The target was a DUF4442 domain-containing protein from Bacteroidota.

Target sequence: MLNKLPAAFFAGLRIEFFNETKAAVAVKQKWFNKNPFGSVYFAVLTMAAEMSTGVLCMANIYKRNPAVSMLVIKTEAVFYKKATGKILFTCLNGTAITALIDDAIATGEGRTIACQSTGRNEAGEIVAEIYCTWSFKVKTIKQ

Starting minibinder: SSLFSNGFSSEELKEMADEMAEQAEETAEELLERLREGGDDEEEAALVMSQVEFMIAMAEALRELA

Computed backbone of the complex, before any changes:
């Protein structure tokens, strides 16, 4: 009943940057120092990756006319290395997302796209690749 | 396009982030209303609730930029 707050603060996620082509979300170092390999570990990494794709999608539908809605419909993850320290998840799919939304608006048909977010540690090593499939629908005219 | 080649000031980016946070919060409210209306089975309701939680987390993160 009371979860107005908490996942981003609890998970220690921070949006580092975004524009129309890319976005990045960091997971704070001290979270991993306190809870390495706990059940929250994989959920935190996955949420950071999803947020990097979601922020980029939101930036690409921002102020579109007609309005476009977005929902995540699938998430798939591959973990390569133990995540330690600060992890940065970056999504670079902005140009493809823009083209897909332009097409959805032009046709009036819903579209989906799989967005890739890559998590790297401070040494630049890939620790995870996470794929989030977003569904876009053009909102009905007249509200 | 040409709008992005002109760039946004840091104040314009903060305003954009704040408005996107409002949109994420509105989405969470719509999903909560869907849950209150019923009609979803247990598995569907759990997925809708996870998207509510995700949208709230995203709004919080966007507000930190604003």
């Amino acid at each position: 009943m009371l979860n107005k707050l908490p996942a981003a603060f609890f998970a220690g996620l921070r949006i580092e940057f975004f524009n129309e082509t890319k976005a990045a979300v960091a997971v704070k170092q001290k979270w991993f120092n306190k809870n390495p390999f706990g059940s929250v570990y994989f959920a935190v990494l996955t949420m950071a990756a999803e947020m990097s794709t979601g922020v980029l999608c939101m930036a690409n539908i921002y102020k579109r006319n007609p309005a476009v809605s977005m929902l995540v419909i699938k998430t798939e993850a591959v973990f390569y290395k133990k995540a330690t320290g600060k992890i940065l998840f970056t999504c670079l799919n902005g140009t493809a997302i823009t083209a897909l939304i332009d097409d959805a608006i032009a046709t009036g048909e819903g579209r989906t796209i799989a967005c890739q977010s890559t998590g790297r540690n401070e040494a630049g090593e890939i620790v995870a690749e996470i794929y989030c499939t977003w569904s876009f629908k053009v909102k009905t005219i007249k509200q | 396009s040409s709008l992005f080649s002109n760039g946004f000031s840091s104040e314009e980016l903060k305003e954009m982030a704040d408005e996107m946070a409002e949109q994420a919060e509105e989405t969470a409210e719509e999903l909560l209303e869907r849950l209150r209306e019923g009609g979803d089975d247990e598995e569907e309701a759990a997925l809708v609730m996870s998207q509510v939680e995700f949208m709230i987390a995203m709004a919080e993160a966007l507000r930190e930029l604003a």

Every structure and effect here came from computer prediction, and none was measured.

## Trial 1: the second helix

We began with Q51→Y/E60→Q/L62→F, whose predicted effect on binding was unfavorable. Y51 still lay against target L71 and V72, but lost the glutamine's hydrogen bond to the V72 backbone. F62 added target V55 to its contacts, while Q60 only grazed the surface. The pose shifted, and binder M20 left target F18. The lost hydrogen bond may have mattered, though the three mutations could not be separated.

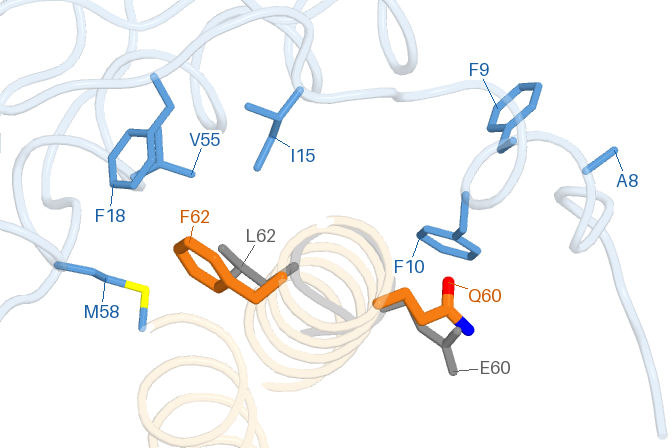
L62→F and E60→Q near target F10, I15, V55 and M58, with old side chains gray, new ones orange and target residues blue. Throughout, dashed lines are the polar contacts of just the one model drawn; the text follows the consensus of the predictions, so the two can differ.

## Trial 2: position 20

With M20→V, predicted affinity increased relative to the reference, still our starting design. Methionine had reached target F18, M58, A59 and Y62; valine kept only M58. But the binder repositioned, and its loop residue F8 settled against target F18, N19 and A59. The benefit may have come from that new seating, despite a lost hydrogen bond between binder E19 and target Y62. This became the reference.

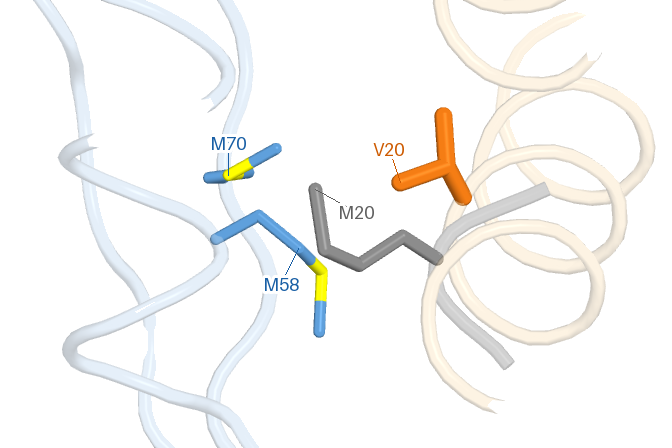
M20→V beside target M58 and M70, with the old binder laid onto the new pose.

## Trial 3: position 16

Relative to the reference, M16→L made the modelled interaction weaker. Leucine touched the same target residues as methionine: F18, M58 and Y62. Elsewhere, however, binder Q23 lost its hydrogen bond to the backbone of target V68. Perhaps the branched side chain fitted less comfortably than flexible methionine and disturbed its neighbors.

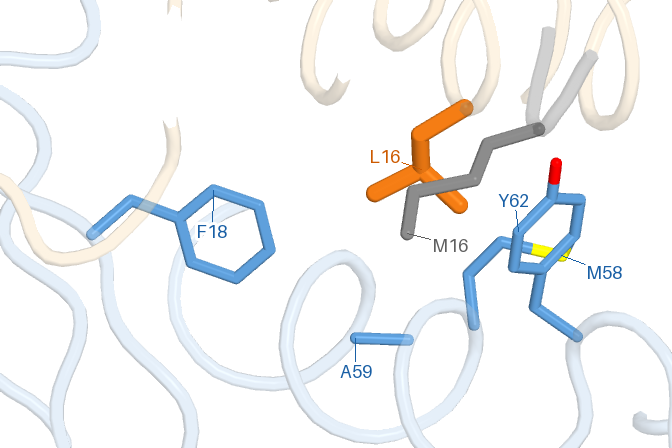
M16→L among target F18, M58, A59 and Y62.

## Trial 4: both helices

The prediction for L13→Y/Q23→L/L65→F suggested poorer binding. Both aromatics extended their reach, Y13 to target N19 and F65 to target F17. Q23 had hydrogen-bonded to the backbone of target V68 and M70, which leucine's side chain cannot do, and L23 lay against target M58, I61 and Y62 instead. The pose shifted, and binder F8 left target F18 and A59. The new hydrophobic contacts apparently did not repay those losses.

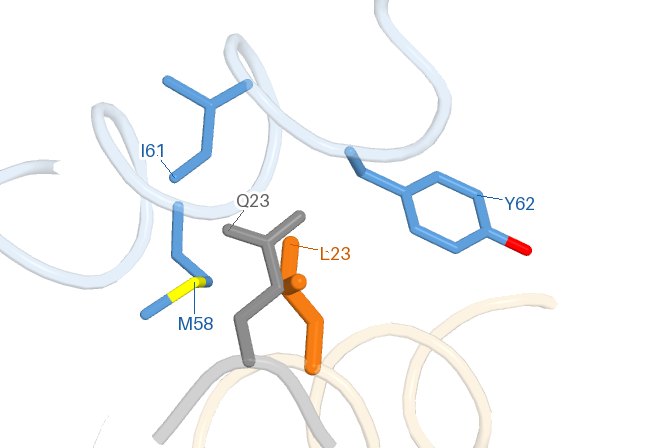
Q23→L near target M58, I61 and Y62, with the old binder laid onto the new pose.

## Trial 5: the loop and both helices

G7→V/V20→L/E53→D was likely a wash for predicted binding. V7 picked up target N19, and L20 reached target M70 as well as M58. D53 gave up only a glancing contact with target N3. The extra contact brought no net benefit, so we kept the reference.

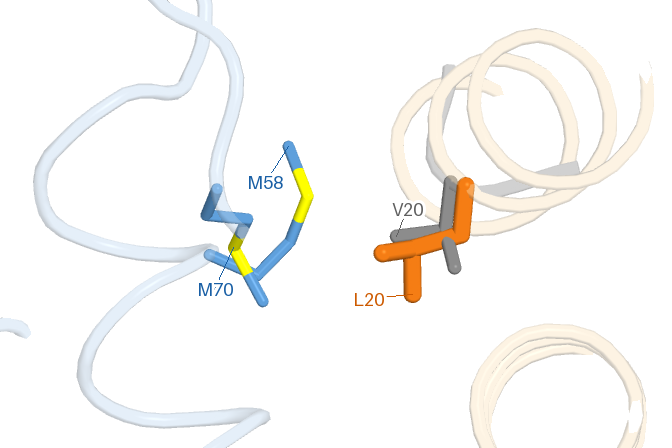
V20→L beside target M58 and M70.

## Trial 6: positions 2, 20 and 54

The S2→N/V20→F/F54→L variant was predicted to bind more strongly than the reference. F20 spread across target V55, M58 and M70, a hydrophobic patch well suited to a ring. L54 kept target M47, E50 and W134 but released M51 and V72, and position 2 had no lasting contact either way. Binder E15 also gained a salt bridge to target K63. No single mutation could claim the credit, and all three went forward in the new reference.

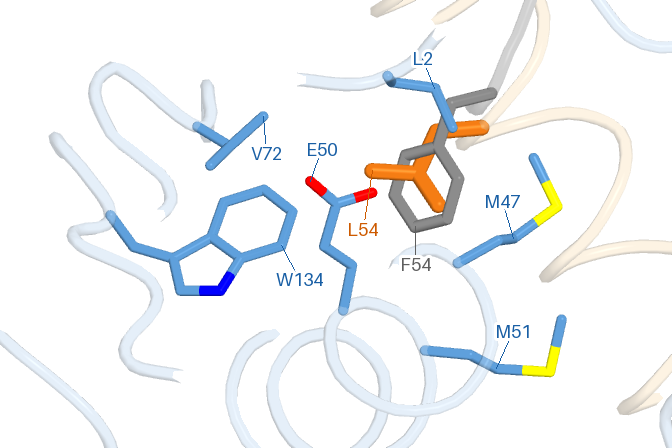
F54→L among target M47, E50, M51, V72 and W134.

## Trial 7: position 19

Next came E19→I, with a neutral effect on predicted binding. Isoleucine rested on target M58 and Y62 just as glutamate had, suggesting that the charge was dispensable. Binder E15 gained a hydrogen bond to target Y62, while binder G7 lost its backbone hydrogen bond with target F18. We stayed with glutamate.

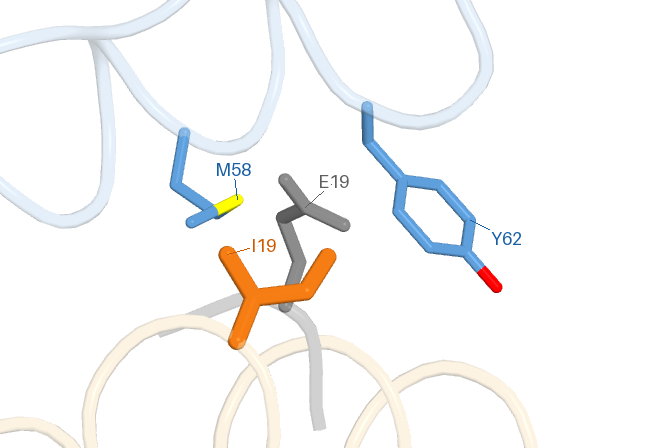
E19→I against target M58 and Y62.

## Trial 8: positions 2, 20 and 23

With N2→S/F20→Q/Q23→L, computed affinity fell far below the reference. Position 2 remained out of contact. Polar Q20 kept only target M58 from the ring's hydrophobic patch, and L23 merely brushed target M70, forfeiting the backbone hydrogen bonds. Binder M16 and E19 also came off target M58. Weakening two neighboring anchors together plausibly explained the size of the drop.

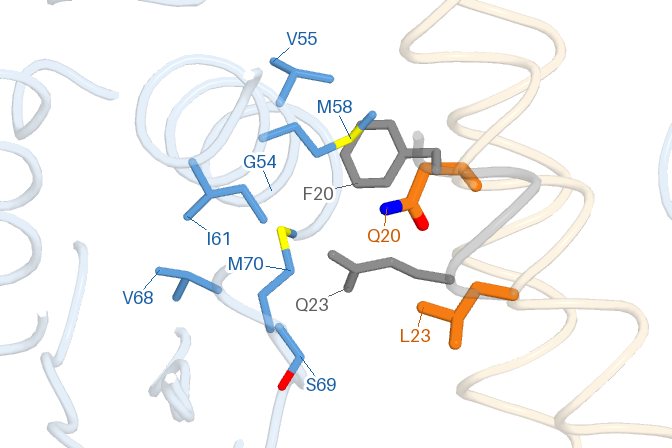
F20→Q and Q23→L near target V55, M58, V68, S69 and M70.

## Trial 9: position 54

Compared with the reference, L54→D weakened the predicted interaction. Aspartate stayed against target M47 and E50 but lost W134, and it brought a negative charge close to that of E50. Binder Q51 also stopped packing against target V72. Charge repulsion and lost hydrophobic contact were both reasonable explanations.

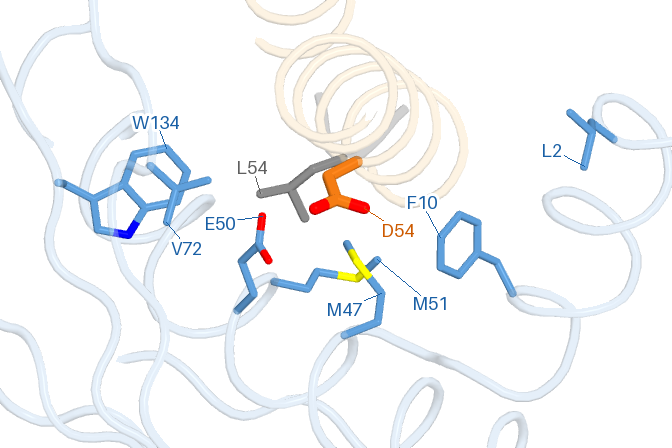
L54→D near target M47, E50 and W134.

## Trial 10: position 64

Modelling E64→Q suggested unchanged binding. Glutamate had no lasting partner, whereas glutamine formed a hydrogen bond to target R14. Such a bond at the rim of an interface competes with water, which may be why it earned nothing. The reference stood.

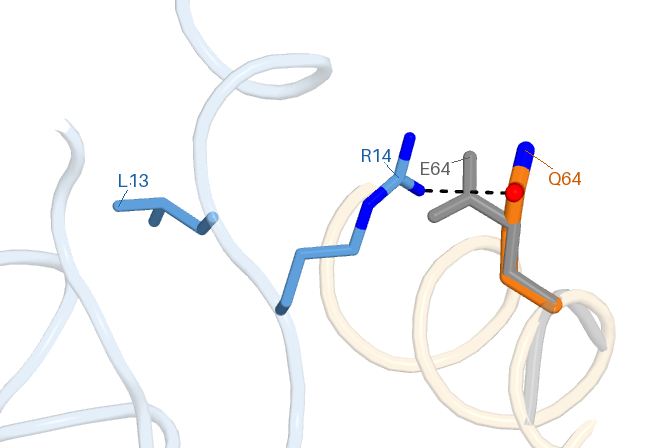
E64→Q near target L13 and R14.

## Trial 11: positions 12, 53 and 61

E12→Q/E53→T/A61→L was probably a draw in predicted binding. Q12 gained a hydrogen bond to target Y62, and T53 only skimmed target F10. L61 kept alanine's partners, target I15 and M51, and added target L13, while binder L54 lost target M47. There seemed to be room for a larger residue at 61, but no evident reward.

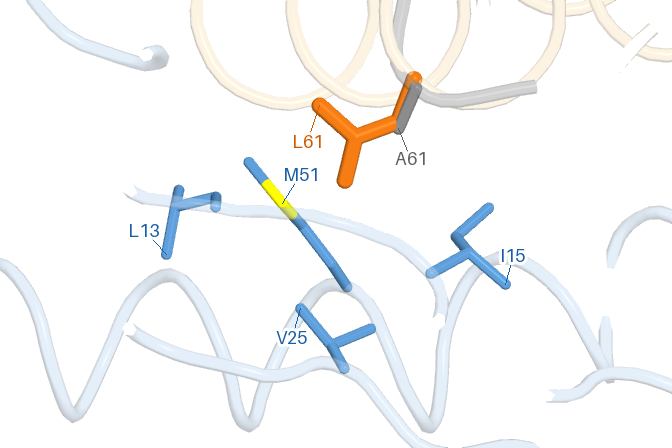
A61→L among target L13, I15, V25 and M51.

## Trial 12: positions 6, 20 and 57

The N6→T/F20→L/A57→M variant was expected to bind as strongly as the reference. T6 gained a hydrogen bond to the backbone of target F18. L20 kept target M58 but lost V55 and M70, and M57 exchanged target F10 for A8 and M47. Gains and losses may have cancelled, but the ring at 20 was evidently replaceable in this combination.

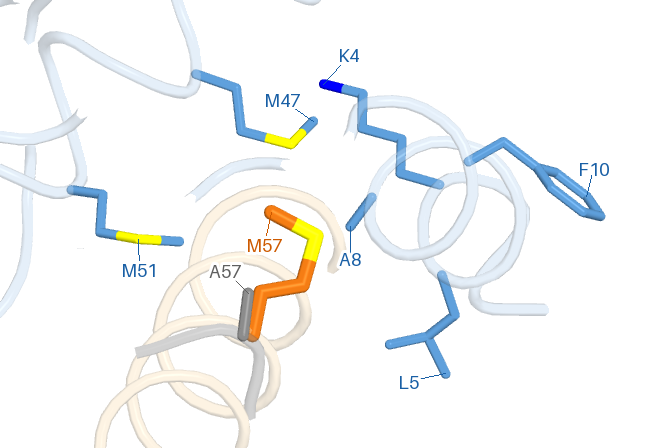
A57→M near target A8, F10 and M47.

## Trial 13: position 4

For F4→N, the computed effect on binding was neutral. Phenylalanine had only brushed target R14 and E16, and asparagine did likewise with E16 and F17. Trading a ring for a small polar group without consequence suggested that this loop position contributed little.

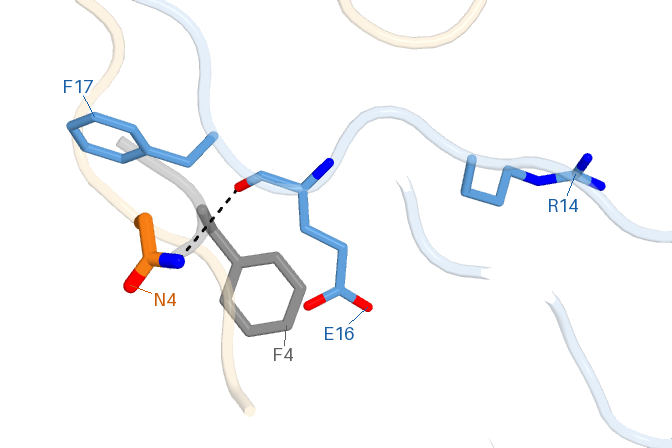
F4→N near target R14, E16 and F17.

## Trial 14: positions 8, 19 and 64

With F8→V/E19→R/E64→A, predicted affinity decreased sharply relative to the reference. F8 had covered target F18, N19, E20 and A59, whereas valine held on to nothing. R19 kept target Y62 but lost M58, and position 64 stayed out of contact. The pose shifted, and the backbone hydrogen bond between binder G7 and target F18 disappeared. Losing the loop's aromatic anchor was a likely cause, although arginine may have contributed.

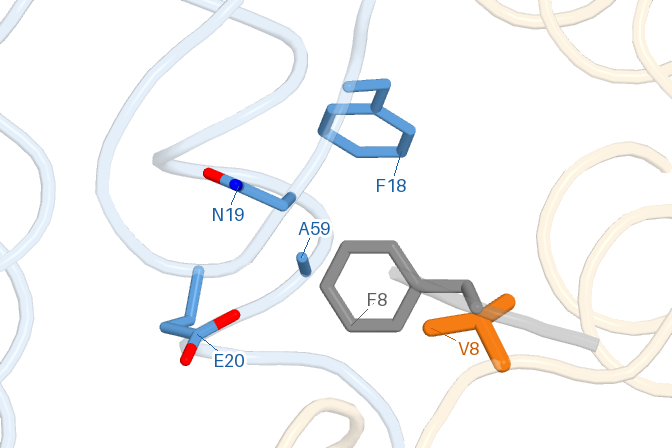
F8→V near target F18, N19, E20 and A59.

## Trial 15: position 57

Against the reference, A57→F made the modelled interaction much weaker. The ring kept alanine's contact with target F10 and added P6 and M47, so the local contacts did not explain the drop. Binder G7 lost its bond to target F18, but that had also happened harmlessly in trial 7. Perhaps a rigid ring crowded a site that had accommodated flexible methionine in trial 12.

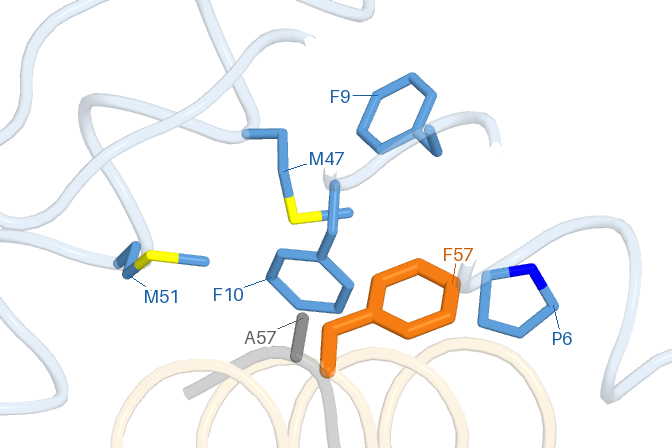
A57→F among target P6, F9, F10, M47 and M51.

## Trial 16: positions 4, 51 and 64

The prediction for F4→V/Q51→N/E64→Q pointed to better binding. Neither V4 nor Q64 had a lasting target contact. N51 preserved glutamine's contacts with target L71 and V72, including the backbone hydrogen bond, and binder L47 now reached target I73. The shorter amide may have drawn the helix closer to this strand. E64→Q alone had been neutral, but Q51→N was never isolated. All three mutations entered the new reference.

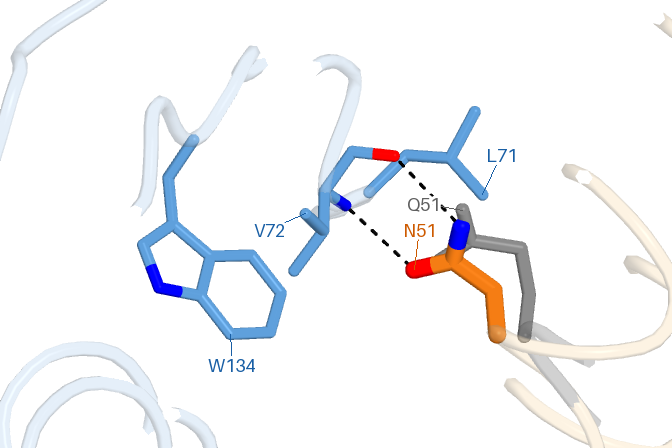
Q51→N beside target L71, V72 and W134.

## Trial 17: positions 5, 12 and 53

S5→E/E12→Q/E53→T likely made no difference to predicted binding. E5 lost a faint contact with target F18. Q12 retained the hydrogen bond to target Y62 and also leaned against it, while T53 sat more firmly on target L5 and F10. These appeared to be peripheral adjustments, and we did not keep them.

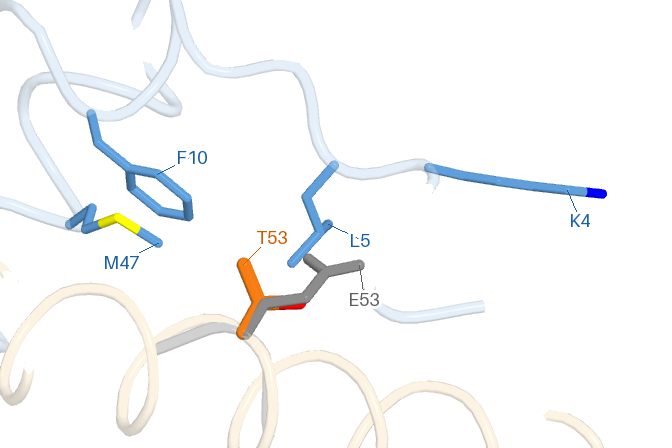
E53→T near target K4, L5, F10 and M47.

## What the target wanted

The best design was the reference from trial 16, carrying S2→N/F4→V/M20→F/Q51→N/F54→L/E64→Q. It had a confidently modelled interface and was predicted to bind far better than the start.

Its sequence: SNLVSNGFSSEELKEMADEFAEQAEETAEELLERLREGGDDEEEAALVMSNVELMIAMAEALRQLA

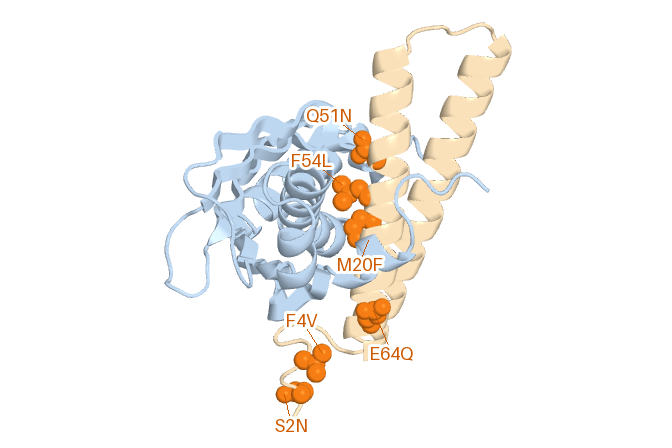
The final complex, with the target pale blue, the binder pale orange and side chains that differ from the start as orange spheres.

The predictions favored a hydrophobic center with hydrogen bonds to the target's backbone alongside. In the binder's loop, they favored aromatic F8 against target F18 and A59. On the first helix, they preferred methionine to leucine at 16, and a hydrophobic residue at 20 against target M58. Phenylalanine there reached furthest across V55 and M70, though valine had beaten methionine and leucine was tolerated.

On the second helix, they favored an uncharged hydrophobic residue at 54, beside target E50 and W134, and a small one at 57. Binder A61, L62 and L65 covered target I15. The favored designs also kept amides at 23 and 51, bonding to the backbone of target V68, M70 and V72, although those positions were only ever changed in combination.

The predictions argued against aspartate at 54, phenylalanine at 57, and combinations that removed the F8 ring, made position 20 polar or sacrificed either amide. Extra contacts at the rim, or bulk for its own sake, brought little predicted benefit.